A histidine in a loop near the target's C-terminus lay against two heavy-chain loops of the starting antibody Fv. The target was a DUF4440 domain-containing protein from an unclassified Pseudonocardia. All structures and outcomes were computed, with each verdict resting on the score of a predicted interface rather than on an experiment.

Target sequence: MVMNPTLADPSPGAALIHALAGADRDAARGLLAPDLVFRALLPPLVVELDDRERVLDLLAGWFPPGGVEELEEVGSGTVLDRHRVSYRVRWHDAAGDRFVFEQQAYYDVGDAGITWMHLLCTGHRSLPEKGER

Starting design: VH: QVQLQQSGADLVRPGASVKLSCTASGFFYFINFIHWVKQRPEQGLEWIGRINLDYGRTKYAPKFQDKATLTADTSSNTAYLQLSSLTSEDTAVYYCGRIYYDPSWGQGTTLTVSS VL: DIVMTQSQKLMSTSVGDRVSITCKASQIVRSKLAWYQQKPGQSPKPLIYLGFLRLTGVPDRFTGSGSGTDFTLTINNVQSDDLADYFCLQIFSVPLTFGAGTKLELK

Structure prediction before any mutation:
Amino acid sequence: MVMNPTLADPSPGAALIHALAGADRDAARGLLAPDLVFRALLPPLVVELDDRERVLDLLAGWFPPGGVEELEEVGSGTVLDRHRVSYRVRWHDAAGDRFVFEQQAYYDVGDAGITWMHLLCTGHRSLPEKGER
Amino acid sequence: QVQLQQSGADLVRPGASVKLSCTASGFFYFINFIHWVKQRPEQGLEWIGRINLDYGRTKYAPKFQDKATLTADTSSNTAYLQLSSLTSEDTAVYYCGRIYYDPSWGQGTTLTVSS
Amino acid sequence: DIVMTQSQKLMSTSVGDRVSITCKASQIVRSKLAWYQQKPGQSPKPLIYLGFLRLTGVPDRFTGSGSGTDFTLTINNVQSDDLADYFCLQIFSVPLTFGAGTKLELK
Repeated sequence: MVMNPTLADPSPGAALIHALAGADRDAARGLLAPDLVFRALLPPLVVELDDRERVLDLLAGWFPPGGVEELEEVGSGTVLDRHRVSYRVRWHDAAGDRFVFEQQAYYDVGDAGITWMHLLCTGHRSLPEKGER
Repeated sequence: QVQLQQSGADLVRPGASVKLSCTASGFFYFINFIHWVKQRPEQGLEWIGRINLDYGRTKYAPKFQDKATLTADTSSNTAYLQLSSLTSEDTAVYYCGRIYYDPSWGQGTTLTVSS
Repeated sequence: DIVMTQSQKLMSTSVGDRVSITCKASQIVRSKLAWYQQKPGQSPKPLIYLGFLRLTGVPDRFTGSGSGTDFTLTINNVQSDDLADYFCLQIFSVPLTFGAGTKLELK
């Protein structure tokens, strides 16, 4: 992640996604409250966690180290009193297969970081190889 | 939910080849790999390889690179496992399955290689 | 290849007991580990994904724990329906590799 003097600091949700895409688990950990309430609706799973390290395990599994090709922040802002972020990630695994997923998250922020998050995920779709039919 | 239906049991002679099938039905919105696994009672479960049904790209375990050929017919959502130069060591139950995100396995196909 | 070791081949237990089945990877697999149940004559049934996530329909008496190289499947309040083989599978890197399995039987 690069911080430029002309850019505002990202929201906590955006900062989290950039930390995960850059494989910076310590930075991502610092953005989450230790006992955050977390829920994700993932096809086909519903995941509920209250342990920051398990949340990081789940989210980091979506962003394998060195495999992110493109991170596109689709939107951010608030809905009522909730913060939100949405993003699309194209990535590849060590075997060279390529994938894309999109997620949206609503979250709250307290003194220790993100204290509440509900995340929706499209799941992964396969992509063709770059330069291959 | 993806359902995987495998071809029926087969009895073949040593030296022959066989082609086992695995047809996927239902919604497979996620990563579209079909994996193949060999199971023998004393050897346990062995991963043969995987094929991407959308693009046909394959990966094999090194042990099976000269034994197995994975193909697919995307119009019928069917994956195939071809085994060549059969020996008694190829007698096993062969499973197809989905492993990532929405795991589901076929019922298995028993292959018997006998003179 | 990553070798997955289940040191317990056979475990005898009674209904209501708590049992723990272990699986050790020869290198770090970053919680990319699944647990499967298999009954005689049936295909493998997935139980646990990513080391700790129960799949839909799996009773909460099944729990997965561990990370890195050492993983445990715990069955609380064992039921007669839980008699099966249990094996781990690493999904971190190809070739995917299985543990040899642990058979659970009643005394």

Binder residues are marked HC (heavy chain) or LC (light chain) and numbered sequentially along each chain. Unmarked residues, such as that histidine, H124, belong to the target. Each round modified the best design so far, called the template, and was compared with it.

Round 1 made the change LC L53D, replacing a leucine that rested against V47 on a target strand. Computed binding fell sharply, and the variant could not be placed reliably. A carboxylate was probably a poor partner for this nonpolar patch.

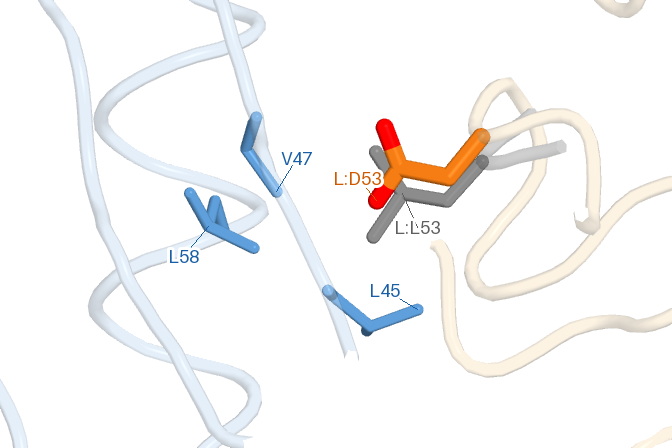
LC L53D near L45, V47 and L58, with the old side chain in gray, the new one in orange and target residues in blue. These views use one predicted model apiece and draw its polar contacts as dashes; the text follows the consensus of the predictions, so the two can differ.

Round 2 combined HC F30K and HC D102A. The phenylalanine had touched P43 and G123, and the aspartate P44. The calculation disfavored the pair and left the binding geometry uncertain. Either lost contact could have mattered.

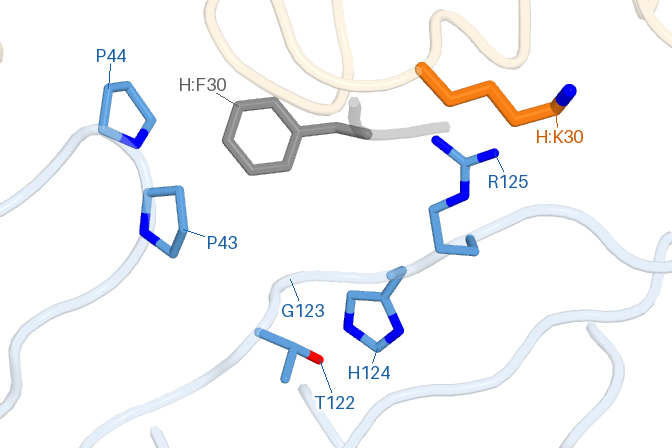
HC F30K laid onto the template's pose, near P43, P44 and G123.

Round 3 paired HC I31Q with HC R50V. The isoleucine had contacted F99 and H124, while the arginine formed salt bridges with D93 and D97. The variant was predicted to bind more weakly, with no dependable structure. Removing the charge that faced two aspartates was a plausible cause, though not isolated.

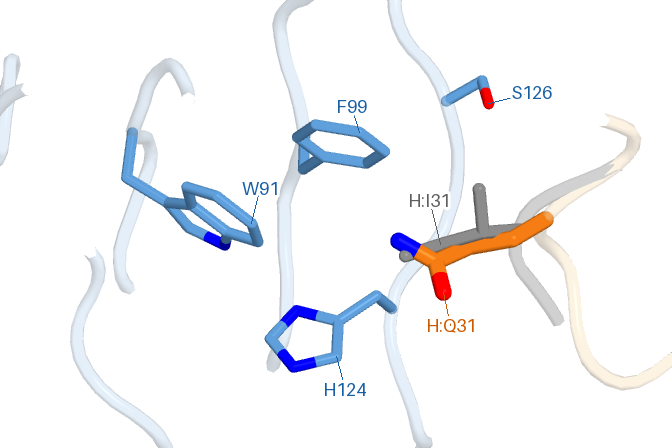
HC I31Q beside W91, F99, H124 and S126.

In round 4, LC S31N replaced a serine that only grazed D57. Computed binding was essentially unchanged, and the starting design remained the template. The asparagine hydrogen-bonded to the backbone of D57, and LC R30 to that of A60. Such bonds may gain little when they merely replace bonds to water.

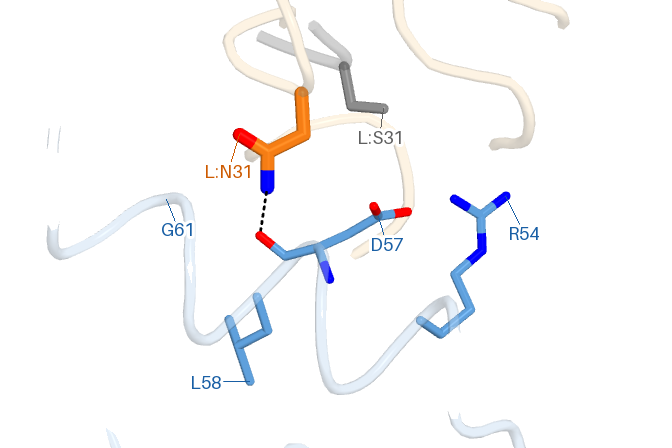
LC S31N beside R54, D57, L58 and G61.

Round 5 tested HC I31E, again replacing the isoleucine against F99 and H124. The change was expected to enhance affinity and entered the template. Glutamate preserved the backbone-to-backbone hydrogen bond with H124 but gave up the packing, and HC Y55 lost its bond to the S126 backbone. These contacts did not explain the gain.

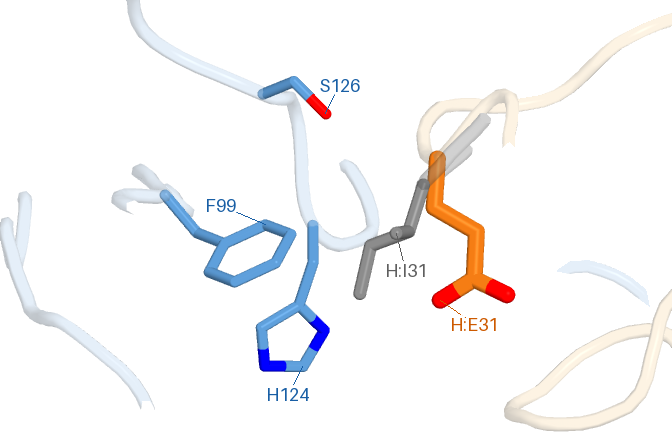
HC I31E beside F99, H124 and S126.

Round 6 introduced LC F92N and LC V94G, where the phenylalanine lay against P65 and the valine brushed A95. The result was far inferior by the score, and no trustworthy complex emerged. Aromatic rings stack well on proline, so losing this one may have been costly; glycine may also have loosened the loop.

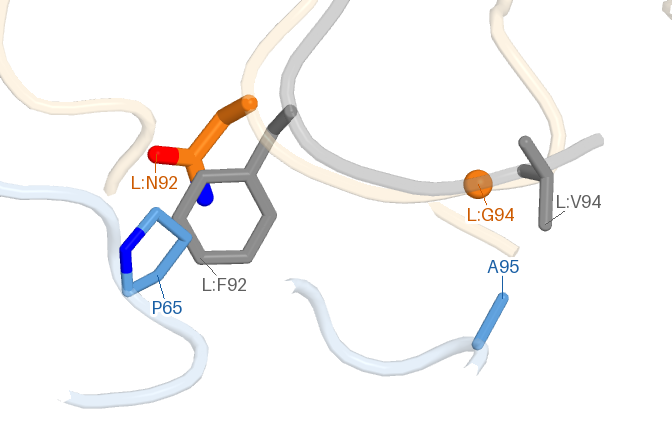
LC F92N and LC V94G with P65 and A95.

Round 7 brought together HC F30Y and HC Y55K. In this template the phenylalanine touched G123, and the tyrosine lay along S126, L127 and P128. Predicted binding became much weaker, and the placement was unreliable. Losing the broad tyrosine contact was a likely contributor, although the hydroxyl added at HC 30 could also have interfered.

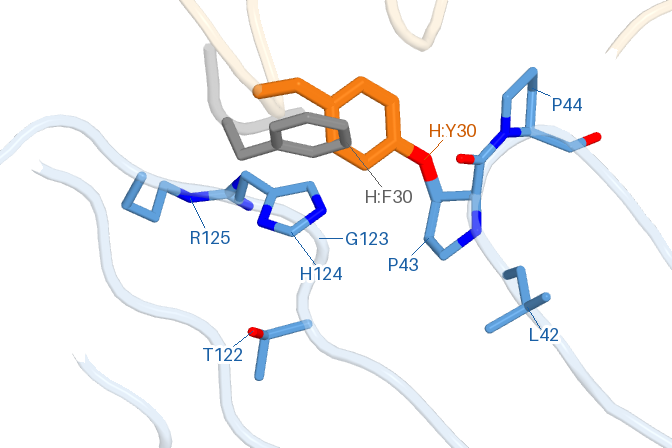
HC F30Y near L42, P43, G123 and H124.

Round 8 made HC F27H, at a position without steady target contact, and HC F30W, at the ring touching G123. The calculation favored the pair, and both were kept. Tryptophan reached L42, W62, G123 and H124 and hydrogen-bonded to the P43 backbone, while HC H27 remained unengaged. The larger ring and its NH donor offered a plausible explanation, but neither change was tested alone.

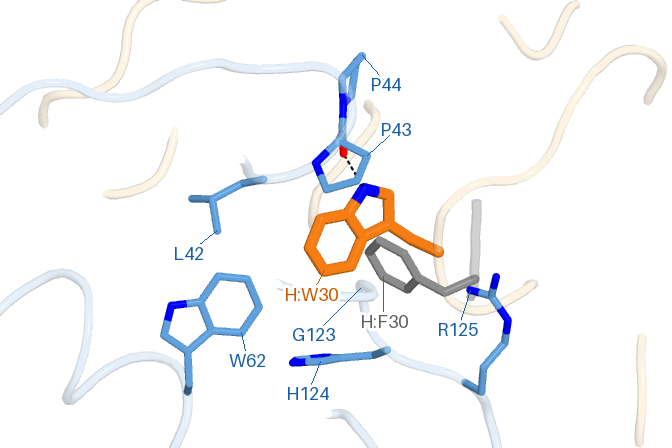
HC F30W among L42, P43, W62, G123 and H124.

In round 9, LC F52I replaced a ring lying against L49 and R54. Computed binding went down, so phenylalanine stayed. Isoleucine retained only the R54 contact, apparently being too short to span both residues.

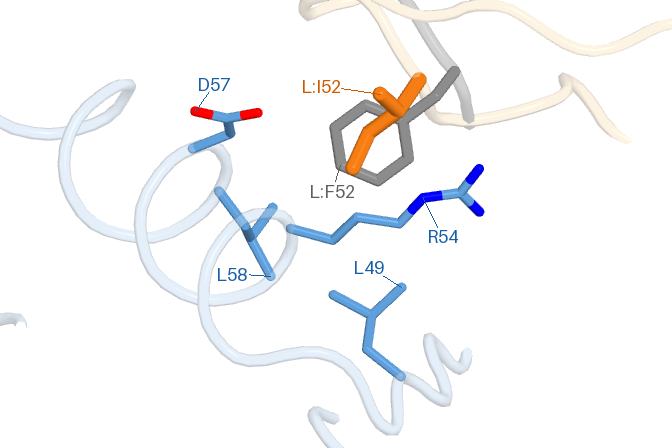
LC F52I beside L49, R54, D57 and L58.

Round 10 tried LC S31V, at a serine that now rested on D57. This variant was predicted to bind more tightly and became the template. Valine kept the contact, and LC R30 gained a hydrogen bond to the A60 backbone. That bond had also appeared with asparagine, without benefit, so the fit of a compact, branched side chain against the helix was the likelier reason.

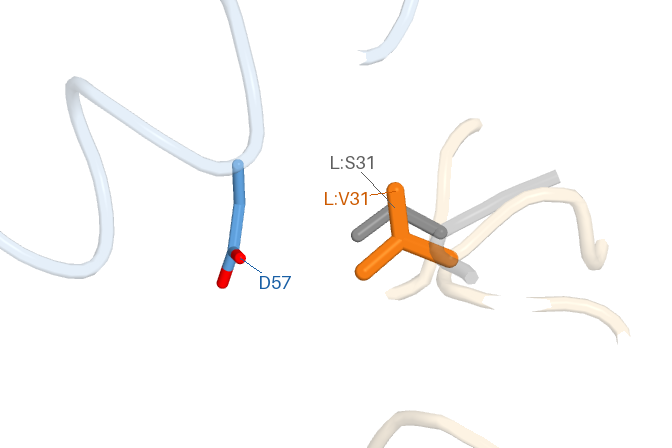
LC S31V next to D57.

Round 11 combined LC K32R and LC L53I. The lysine had hydrogen-bonded to the G61 backbone, and the leucine touched V47. Computed binding rose, and both changes were carried forward. Arginine bonded to the backbones of G61 and W62 and lay against G61, F63 and P64, while isoleucine reached L58 as well as V47. Extra hydrogen-bond donors and fuller nonpolar packing could each have helped; the latter agreed with the predicted penalty for aspartate at LC 53.

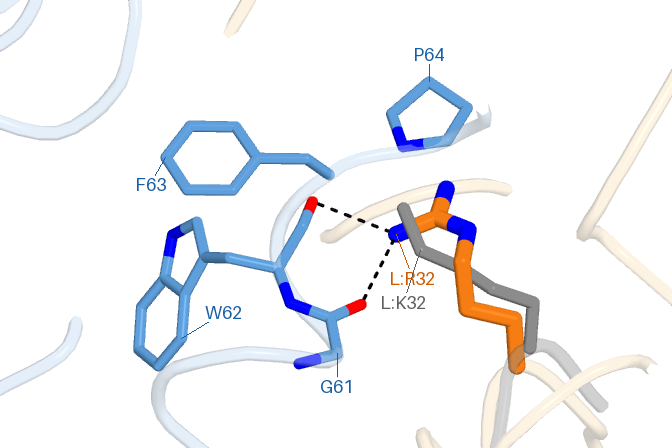
LC K32R alongside G61, W62, F63 and P64.

Round 12 placed charges at two positions lacking steady target contacts, through HC Y100K and LC I91D. The score hardly moved, and the template was retained. Neither new residue engaged the target. HC E31 gained packing against H124, perhaps offset by the loss of bonds from LC R32 and HC Y101 to the target backbone.

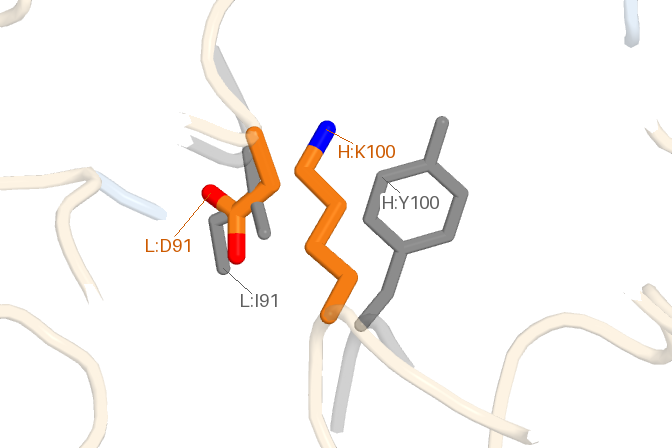
HC Y100K and LC I91D, with no target residue close enough to draw.

Round 13 joined HC R57N to the framework change LC Y49W. The arginine had formed salt bridges with D97 and E129 and contacted A95 and G96; the tyrosine touched L45. Expected affinity stayed about level, and neither change was adopted. Asparagine hydrogen-bonded to D97, tryptophan covered L42 and L45, and HC K59 bonded to the A95 backbone. These gains may have balanced the lost salt bridges.

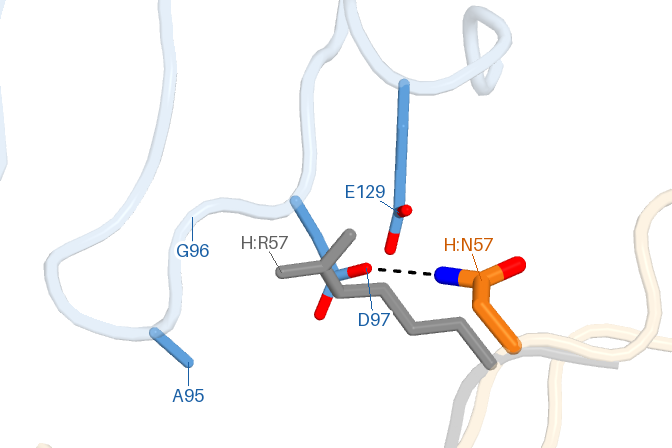
HC R57N near A95, G96, D97 and E129.

Round 14 paired HC Y100K with HC P103N, where neither original residue touched the target consistently. The variant was superior by the score and became the template. This time the lysine hydrogen-bonded to H124, while the asparagine made no steady contact. Among other shifts, HC E31 settled against H124 and HC Y101 against L42. Replacing proline may have let the loop reposition the lysine, or LC I91D may have masked its benefit earlier.

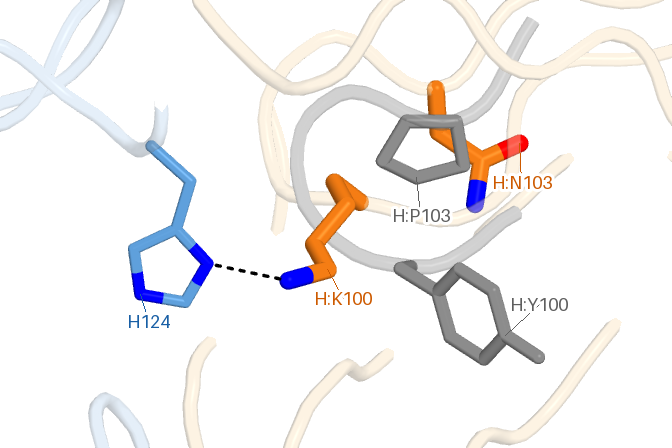
HC Y100K and HC P103N with H124.

The round 14 design was the best overall, with a confidently modelled interface, and was predicted to bind far more tightly than the start. It carried HC F27H, F30W, I31E, Y100K and P103N, together with LC S31V, K32R and L53I.

Final design: VH: QVQLQQSGADLVRPGASVKLSCTASGHFYWENFIHWVKQRPEQGLEWIGRINLDYGRTKYAPKFQDKATLTADTSSNTAYLQLSSLTSEDTAVYYCGRIKYDNSWGQGTTLTVSS VL: DIVMTQSQKLMSTSVGDRVSITCKASQIVRVRLAWYQQKPGQSPKPLIYLGFIRLTGVPDRFTGSGSGTDFTLTINNVQSDDLADYFCLQIFSVPLTFGAGTKLELK

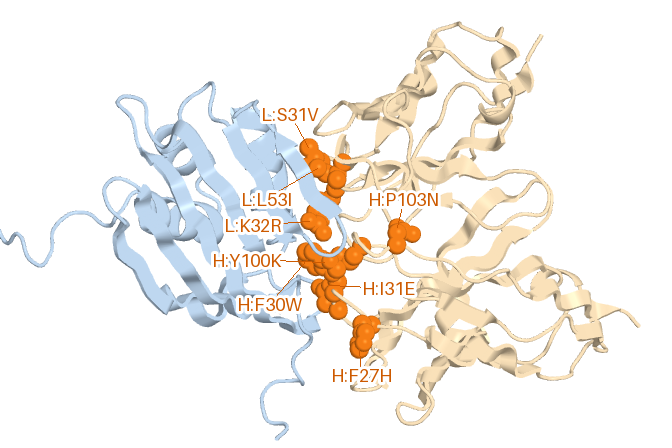
The whole final complex, with the target in pale blue, the binder in pale orange and side chains that differ from the start as orange spheres.

The predictions favored a binder that surrounded H124, with tryptophan at HC 30, glutamate at HC 31 and, in a suitable loop context, lysine at HC 100. Nearby, HC Y55 covered S126 through P128, and HC R50 met the acidic D93 and D97. HC R57 added salt bridges but appeared more replaceable. On the light chain, the calculation preferred valine at LC 31 against D57, an aromatic ring at LC 52 across L49 and R54, and an aliphatic residue at LC 53 against V47. LC R32 bonded to the G61 backbone, and LC F92 covered P65.

The clearest things to avoid, each disfavored as a single change, were a negative charge at LC 53 and a shorter, nonaromatic side chain at LC 52. Paired changes also argued, less directly, against lysine at HC 30 and against giving up HC R50, HC Y55 or LC F92.